# Substitutions in a nanobody against a Gemella YopX domain protein

The target is a YopX protein domain-containing protein from Gemella.

Target sequence: MKYRAWLTNKFMMVNVDKVHFDTGVISYHTGIAAPKRSKCYKLMKSTGEYDSNGDEIYEGDILTDEGSFNHESWDYGIVECDDEEEFYINWKLEDYYEPLVNSDNYVIAGNVYKDSYLLEE

Starting nanobody (VHH), numbered sequentially along the chain: QVQLVESGGGLVQAGGSLRLSCTASGRSLDTYSVAWFRQAPGKEREFLATVNLLTGYTYYMDSVKGRFTISRDKGKNTVYLQMDSLKPEDTAVYYCTAQRPASTEYEYWGQGTQVTVSS

Predicted complex (target, then binder):
């Protein structure tokens, strides 16, 4: 399982090298530096699905379709994971959920951690 | 590859204004987030503001909100930082940087432009 993490004490995204489930610690690295560890994070699971640009979609990603770019307001969907490890899109303007399928119809606009400002009204 | 070049820095008196430019070459910034950072001597690099060019949304840190404004010229592949009501504590090297919305890290950085605000 691949993960990204938002480091809550550093306000930065990292790619996770290892999750130590027994201690709740993650290992990550930046550039070529030695691995670092953190307990202050929010995990984003990989969905195994890809957007229209070929970028891998993670839990907490913000999706939109390309048509939304030309509207006064845009609809966006947050990628969420249920208790059964199934991924859904929570569409905010239309206020409904759907399974994460046909993901190449969408584009990643950001994620709920590094781009939280996208979610403000 | 994207290459970023900052310009527009210089010496200005307190209360004055400057406009910084961040011009990209190699490819369009149309789907990138562009951010401004600064670094004063002896201090860590500080995030100031960003624009998500895919959505048009902007965000500013409280320290610069109301004084700094991001804008863009799509035809010139350029993002601007308008800095008003400058203070001596705004003295720093200013950097622009860009990342794709799906990326974890800022991928491209400019060389920086010096801003010096005198009393």
């Amino acid at each position: 399982m691949k993960y990204r993490a938002w480091l809550t004490n550093k306000f930065m995204m990292v790619n996770v090298d290892k999750v130590h489930f027994d201690t709740g610690v993650i290992s990550y690295h930046t550039g070529i530096a030695a691995p670092k560890r953190s307990k202050c994070y929010k995990l984003m699971k990989s969905t195994g699905e890809y957007d229209s640009n070929g970028d891998e979609i993670y839990e907490g990603d913000i999706l939109t379709d390309e048509g939304s770019f030309n509207h006064e307001s845009w609809d966006y969907g947050i990628v969420e994971c249920d208790d059964e490890e199934e991924f859904y899109i929570n569409w905010k303007l239309e206020d409904y959920y759907e399974p994460l399928v046909n993901s190449d119809n969408y584009v990643i606009a950001g994620n709920v951690y590094k781009d939280s400002y996208l979610l403000e009204e | 590859q994207v290459q970023l070049v900052e310009s527009g820095g210089g010496l200005v008196q307190a209360g004055g204004s400057l406009r910084l430019s961040c011009t990209a070459s190699g490819r369009s910034l149309d789907t990138y987030s562009v951010a401004w950072f600064r670094q004063a001597p002896g201090k860590e690099r500080e995030f100031l503001a960003t624009v998500n060019l895919l959505t048009g949304y902007t965000y500013y840190m409280d320290s610069v909100k109301g004084r700094f404004t991001i804008s863009r010229d799509k035809g010139k592949n350029t993002v601007y930082l308008q800095m008003d009501s400058l203070k001596p504590e705004d003295t720093a090297v200013y950097y622009c940087t860009a990342q794709r919305p799906a990326s974890t890290e800022y991928e491209y950085w400019g060389q920086g432009t010096q801003v010096t605000v005198s009393s």

Every structure and every effect on binding described here is a computational prediction, not a measurement.

## Trial 1: N52S

Asn52, in the nanobody's CDR2, hydrogen-bonds to the backbone of target Ala109. Replacing it with serine is predicted to be deleterious, and the starting design remains the parent. The variant cannot be placed on the target with confidence, so its contacts are unknown. Serine may simply be too short to reach the backbone that asparagine holds.

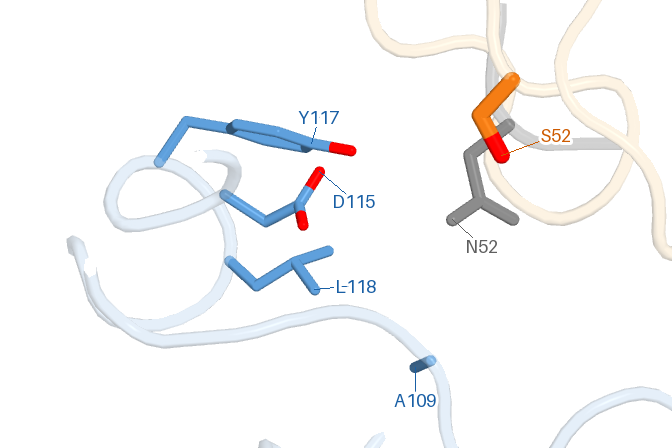
N52S near target Ala109, Asp115, Tyr117 and Leu118, with the old side chain in gray, the new one in orange and target residues in blue. Dashes in these pictures mark polar contacts in a single prediction; only those that persist from model to model count as bonds in the text.

## Trial 2: G56D

Gly56 of CDR2 has no consistent contact with the target. An aspartate here is predicted to be neutral and is not kept.

Asp56 finds no partner either, although the pose shifts. Nanobody Asn52 trades its hydrogen bond to target Ala109 for one to Tyr117, while Leu54 and Thr55 lose their packing on target Ala109 and Trp74, respectively. Nanobody Glu44 gains a salt bridge to target Lys10, and Thr104 a hydrogen bond to target Arg4. These changes may roughly cancel.

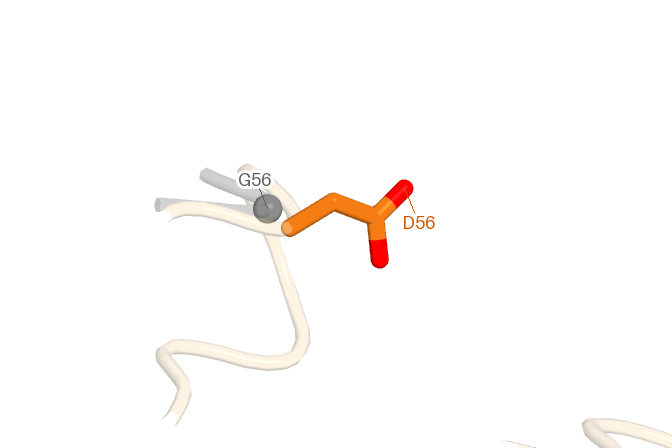
G56D, with the old binder overlaid on the new pose and no target residue near enough to draw.

## Trial 3: Y57K

Tyr57 in CDR2 lies against target Tyr117 and Leu118. With lysine in its place, computed binding goes up, and this variant becomes the parent.

Lys57 keeps both contacts and adds a hydrogen bond to the backbone of target Glu120. Nanobody Leu54 also picks up target Val107. Lysine's long hydrocarbon stem probably does the packing that the ring did, leaving its amino group free to reach the target's acidic C-terminal tail.

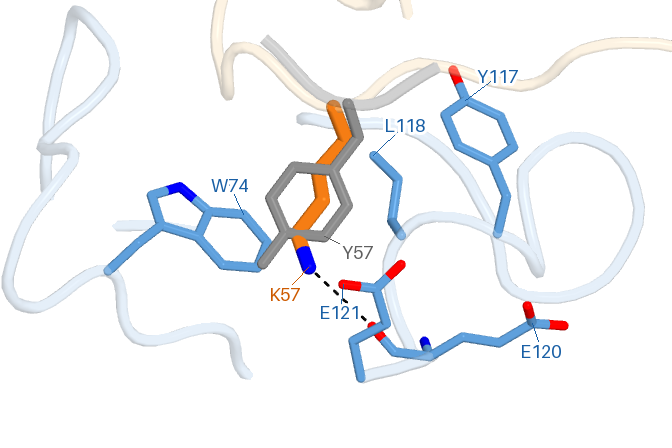
Y57K beside target Trp74, Tyr117, Leu118, Glu120 and Glu121.

## Trial 4: L54Y and R100T

Leu54 of CDR2 rests on target Val107 and Ala109, and Arg100 of CDR3 forms a salt bridge with target Asp55. Changing them to tyrosine and threonine gives a predicted loss, so the parent stands.

Tyr54 leaves the aliphatic patch for target His71. Thr100, short and uncharged, has no salt bridge and only grazes target Lys114. New contacts from nanobody Lys57 to the backbone of target Leu118, and from Thr104 to target Val14 and Asn15, apparently do not compensate. Either substitution could be responsible.

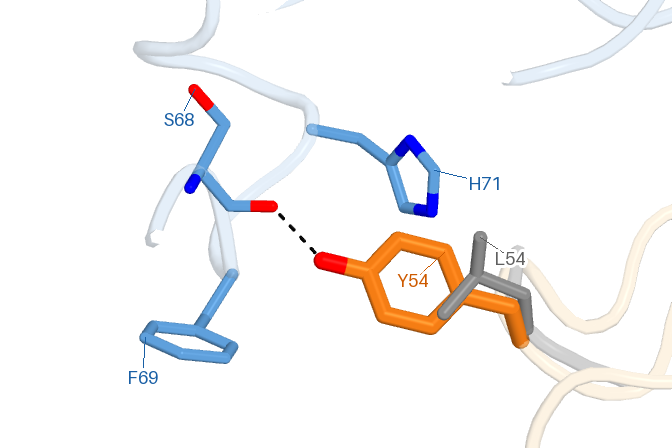
L54Y near target Ser68, Phe69 and His71, with the old binder overlaid on the new pose.

## Trial 5: N52S

Serine is tried again at position 52, now alongside Lys57. In this parent, Asn52 bonds to the backbone of target Ala109 and also sits against Tyr117 and Leu118. The variant is predicted to bind worse and is dropped.

Ser52 loses the hydrogen bond and only brushes target Tyr117 and Leu118, and nanobody Leu54 slips off target Val107. Asparagine's longer reach and its amide likely help seat the CDR2 loop, which would account for the loss in both backgrounds.

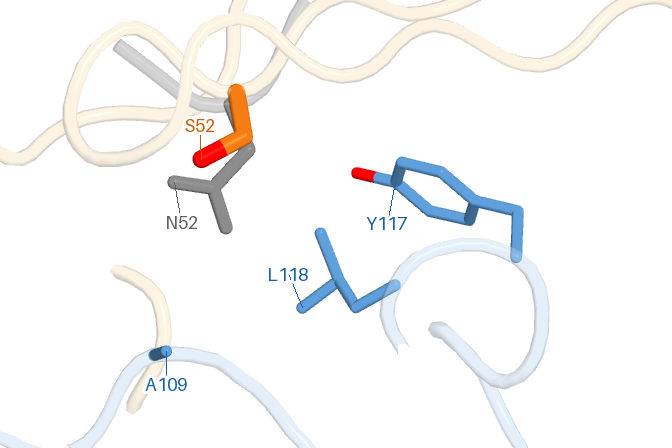
N52S with target Ala109, Tyr117 and Leu118.

## Trial 6: L54I

Leu54, in contact with target Val107 and Ala109, is exchanged for its isomer isoleucine. The substitution is predicted to be beneficial and is carried forward.

Ile54 stays on target Ala109 but meets Phe69 instead of Val107, and nanobody Lys57 gains contact with target Trp74. The hydrophobic character is unchanged, so the different branching may give a better fit in this version of the loop.

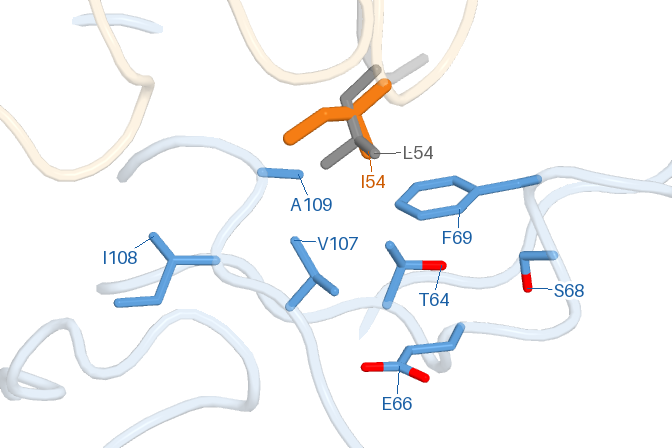
L54I among target Thr64, Glu66, Ser68, Phe69, Val107, Ile108 and Ala109.

## Trial 7: T50I and P101V

Thr50 of CDR2 contacts target Tyr117. Pro101 of CDR3 sits on target Ala109, and its backbone hydrogen-bonds to Lys114. With isoleucine and valine at these positions, computed binding goes down sharply, and neither is retained.

Both new residues keep the old contacts. Elsewhere, nanobody Ile54 loses target Ala109 and Thr104 gains target Val14, which hardly explains so large a drop. Proline's rigid ring may be needed to shape CDR3, but an effect of Ile50 cannot be excluded.

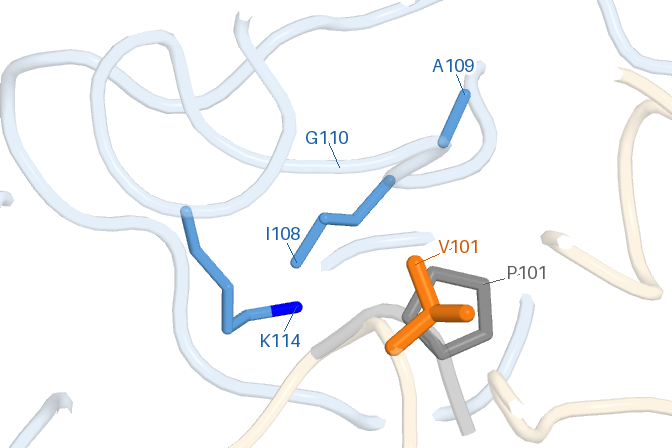
P101V next to target Ile108, Ala109, Gly110 and Lys114.

## Trial 8: T55G and A102G

Nanobody Thr55 leans on target Trp74. In CDR3, Ala102 contacts target Asp55 and Ile108 and makes a backbone hydrogen bond to Arg4. Turning both into glycine is predicted to be severely damaging, and the parent is unchanged.

Gly55 only skims target Trp74 and Tyr76, while Gly102 keeps the hydrogen bond but none of the packing. Nanobody Lys57, Pro101 and Thr104 lose contacts with target Trp74, Lys114 and Arg4, respectively. New hydrogen bonds join nanobody Lys57 to the backbone of target Leu118, and Gln99 to target Lys114. Removing the side chains probably leaves gaps and loosens both loops, though the share of each is unknown.

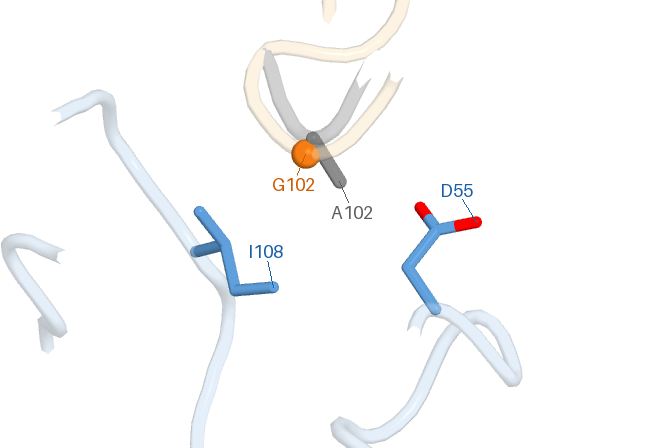
A102G beside target Asp55 and Ile108.

## Trial 9: T58V

Thr58 in CDR2 makes only glancing contact with target Tyr117. Valine is predicted to be tolerated, with no clear gain, so threonine stays. Val58 is just as peripheral, which suggests that swapping a hydroxyl for a methyl matters little at the edge of the interface.

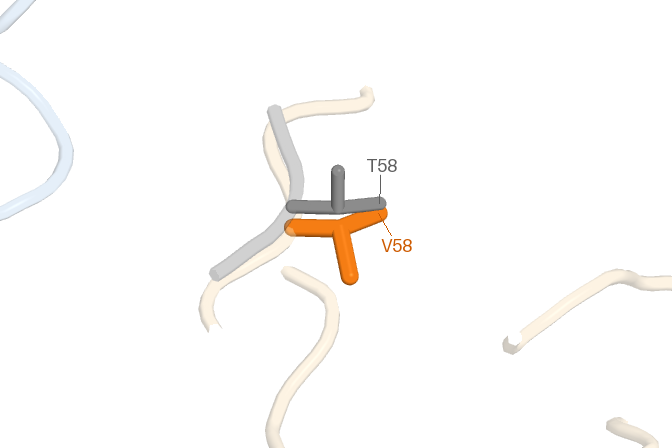
T58V, with no target residue close enough to be shown.

## Trial 10: R100L and P101L

Two neighbors in CDR3 become leucine: Arg100, which pairs with target Asp55, and Pro101, which engages target Ala109 and Lys114. The result is a large predicted loss, and the variant is discarded.

No reliable pose emerges. Leucine offers neither arginine's charge nor proline's backbone constraint, so the loop may lose an anchor and its shape together.

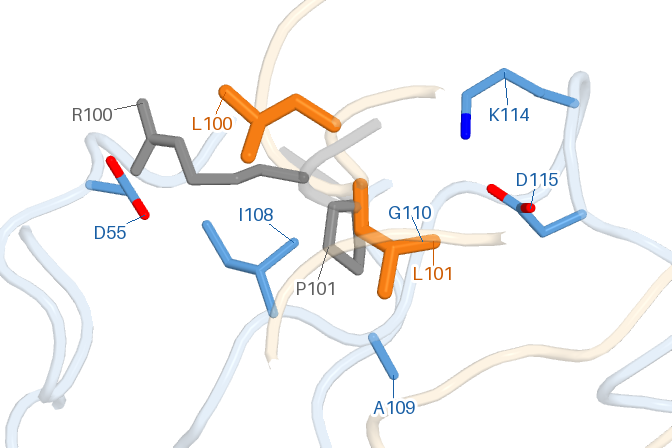
R100L and P101L near target Asp55, Ile108, Ala109, Gly110, Lys114 and Asp115.

## Trial 11: I54L and T55V

Nanobody Ile54, on target Phe69 and Ala109, reverts to leucine, while Thr55, on target Trp74, becomes valine. The pair is predicted to be advantageous and defines the new parent.

Leu54 returns to target Val107 and Ala109, and Val55 stays on Trp74. This design differs from that of trial 3 only by T55V and is predicted to outperform it, so valine helps when position 54 is leucine. It has nearly threonine's shape without the hydroxyl, which probably suits the nonpolar indole face better.

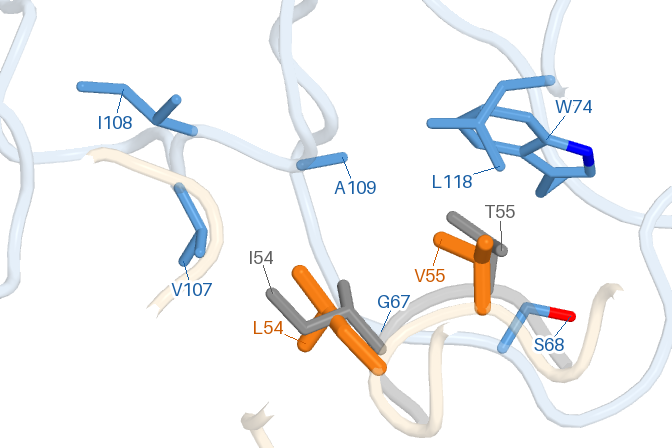
I54L and T55V with target Gly67, Ser68, Trp74, Val107, Ile108, Ala109 and Leu118.

## Trial 12: G56H

Gly56, still without a regular partner on the target, is replaced by histidine. Computed binding stays about level, and glycine is retained.

His56 reaches target Asn70, lying against it and forming a hydrogen bond. An exposed polar contact like this may be worth little because water competes for it. As with aspartate, the position accepts a side chain without apparent benefit.

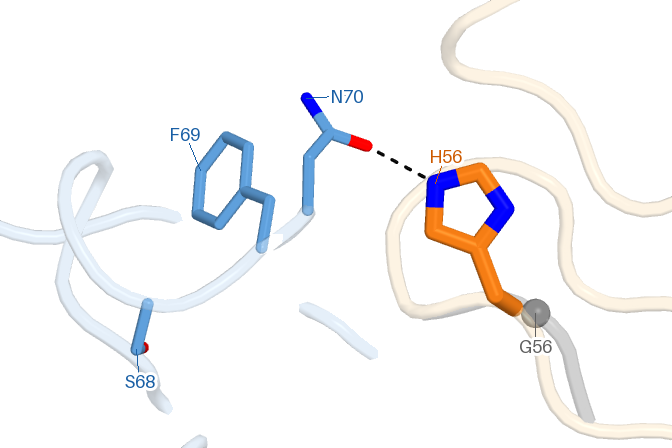
G56H near target Ser68, Phe69 and Asn70.

## Trial 13: P101W

Pro101, with its contact on target Ala109 and backbone hydrogen bond to Lys114, is changed to tryptophan. This design is predicted to bind far worse and is set aside.

Trp101 keeps those interactions and spreads onto target Val107 and Ile108, while nanobody Leu54 loses Val107. The indole may crowd CDR2, but the much smaller valine and leucine also appeared in large losses. Removal of proline is the common feature, so loop shape probably matters more here than contact area.

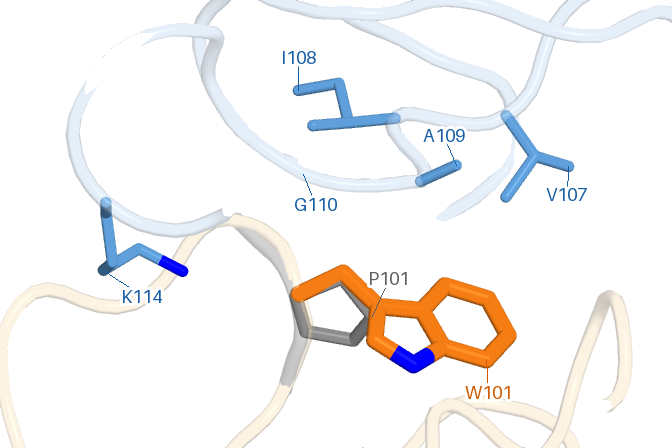
P101W against target Val107, Ile108, Ala109, Gly110 and Lys114.

## Trial 14: V55I

Nanobody Val55, which sits on target Trp74, is lengthened to isoleucine. The change is predicted to be neutral, and the parent keeps valine.

Ile55 extends to target Ala109 and Leu118 as well as Trp74. Nanobody Thr104 exchanges packing on target Arg4 for a hydrogen bond to it, and gains target Val14. There is evidently room for the extra carbon, but valine may already supply most of the useful hydrophobic contact.

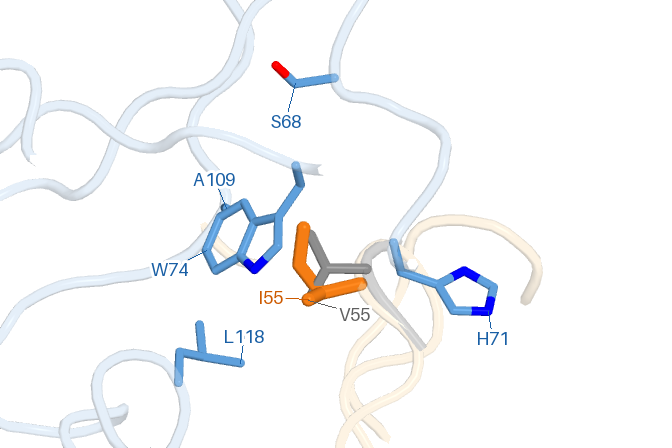
V55I among target Ser68, His71, Trp74, Ala109 and Leu118.

## Trial 15: L54D and V55Y

In CDR2, Leu54 covers target Val107 and Ala109, and Val55 meets target Trp74. Substituting aspartate and tyrosine, respectively, is predicted to be deleterious, so neither is adopted.

Asp54 leaves the hydrophobic patch and only grazes target Phe69 and His71. Tyr55 packs broadly on target His71, Trp74, Ala109 and Leu118, and nanobody Thr104 adds target Val14. A carboxylate is a poor match for the surface leucine covered, which could explain the loss, although tyrosine's bulk may also contribute.

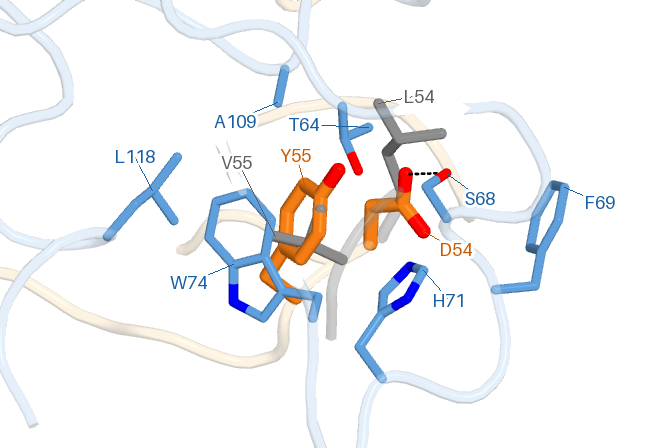
L54D and V55Y with target Thr64, Ser68, Phe69, His71, Trp74, Ala109 and Leu118.

## Trial 16: T50F and T104N

Nanobody Thr50 touches target Tyr117, while Thr104 in CDR3 contacts target Arg4 and Met13 and hydrogen-bonds to Asn15. With phenylalanine at 50 and asparagine at 104, computed binding falls steeply, and the parent stays.

Phe50 remains on target Tyr117, and Asn104 keeps threonine's contacts while adding a hydrogen bond to target Arg4. Nanobody Asn52 gains a hydrogen bond to target Tyr117 but loses Leu118. These contacts do not account for the drop. Bulk at position 50 may be unwelcome, as trial 7 also allows, but it is never tested alone.

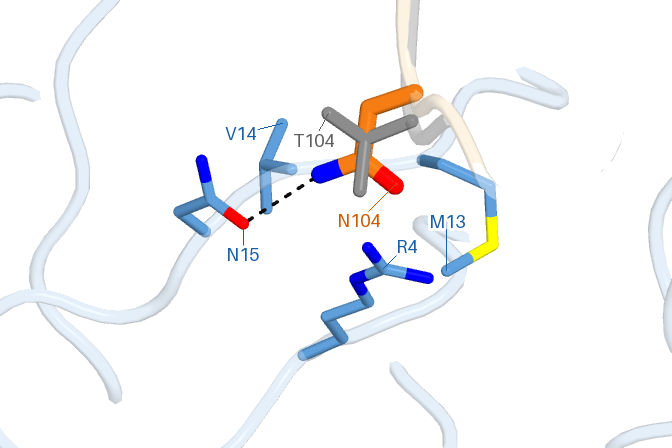
T104N beside target Arg4, Met13, Val14 and Asn15.

## Trial 17: S33I and Y59F

Ser33 of CDR1 only brushes target Tyr117, whereas Tyr59 of CDR2 rests against it. Changing them to isoleucine and phenylalanine gives a predicted gain, and both pass into the parent.

Ile33 makes light contact with target Ala109, Lys114, Asp115 and Tyr117, and Phe59 keeps the packing on Tyr117. Each substitution removes a hydroxyl, so a more nonpolar setting for the target's ring may be the advantage. Their separate contributions are unknown.

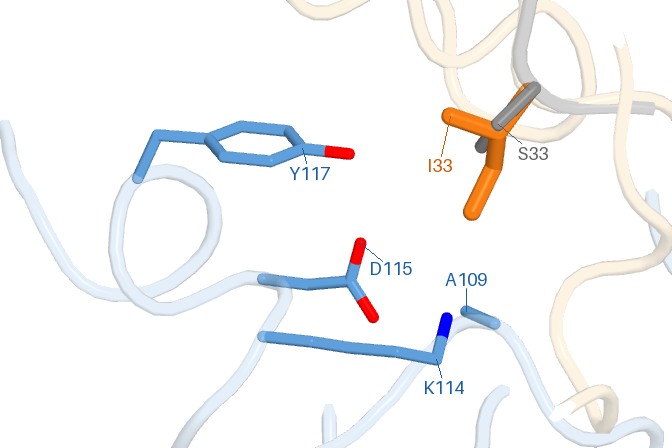
S33I near target Ala109, Lys114, Asp115 and Tyr117.

## Trial 18: N52W and P101N

Nanobody Asn52 bonds to the backbone of target Ala109 and contacts Tyr117 and Leu118, while Pro101 engages target Ala109 and Lys114. Tryptophan at 52 together with asparagine at 101 is predicted to be highly damaging, and the pair is not kept.

The pose is too uncertain to assign contacts. Tryptophan may not fit where the small amide sat, and asparagine lacks proline's rigidity. Each position has already given a predicted loss when changed alone, so both could contribute.

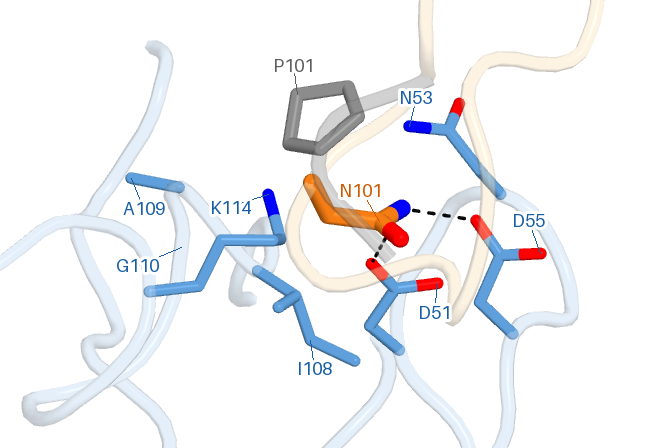
P101N with target Asp51, Asn53, Asp55, Ile108, Ala109, Gly110 and Lys114.

## The resulting design

The best design overall comes from trial 17 and carries S33I, T55V, Y57K and Y59F, with position 54 back at leucine. It is predicted to bind far better than the starting nanobody, and its interface is modelled with confidence.

Final sequence: QVQLVESGGGLVQAGGSLRLSCTASGRSLDTYIVAWFRQAPGKEREFLATVNLLVGKTFYMDSVKGRFTISRDKGKNTVYLQMDSLKPEDTAVYYCTAQRPASTEYEYWGQGTQVTVSS

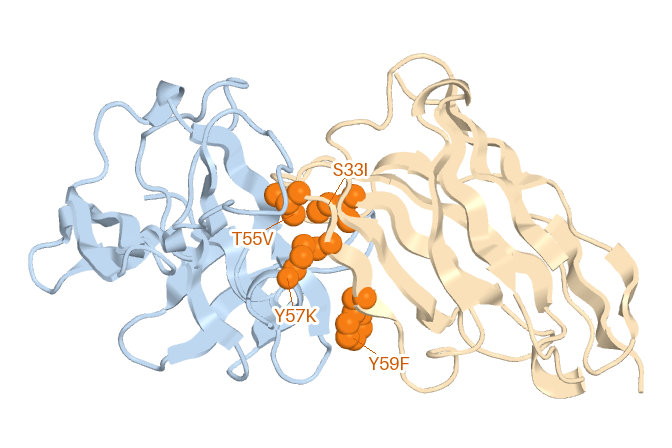
The whole final complex, with the target in pale blue, the nanobody in pale orange and side chains that differ from the start as orange spheres.

## What this target wants from a binder

The predictions favor a CDR2 that covers the hydrophobic surface formed by target Trp74, Val107, Ala109, Tyr117 and Leu118. Nanobody position 54 suits leucine or isoleucine, and position 55 valine or isoleucine. Asn52 ties the loop to the backbone of target Ala109, and Lys57 combines packing with a hydrogen bond to the backbone of target Glu120. Around target Tyr117, the favored set is nanobody Thr50 with the Ile33 and Phe59 pair. Positions 56 and 58 accept the substitutions tried but offer no predicted gain.

In CDR3, the predictions favor the starting residues: Arg100 for the salt bridge to target Asp55, Pro101 on target Ala109, Ala102 against target Asp55 and Ile108 with its backbone bonded to Arg4, and Thr104 on target Arg4 and Met13. Of these, only proline is tested by itself.

The clearest things to avoid are shortening nanobody Asn52 and replacing Pro101. Bulk at position 50, tyrosine or aspartate at 54, glycine at 55 or 102, an uncharged residue at 100 and asparagine at 104 are also suspect, though each appears only in paired substitutions. Extra contacts alone do not ensure better predicted binding, and the gains here come from modest changes that preserve the existing anchors.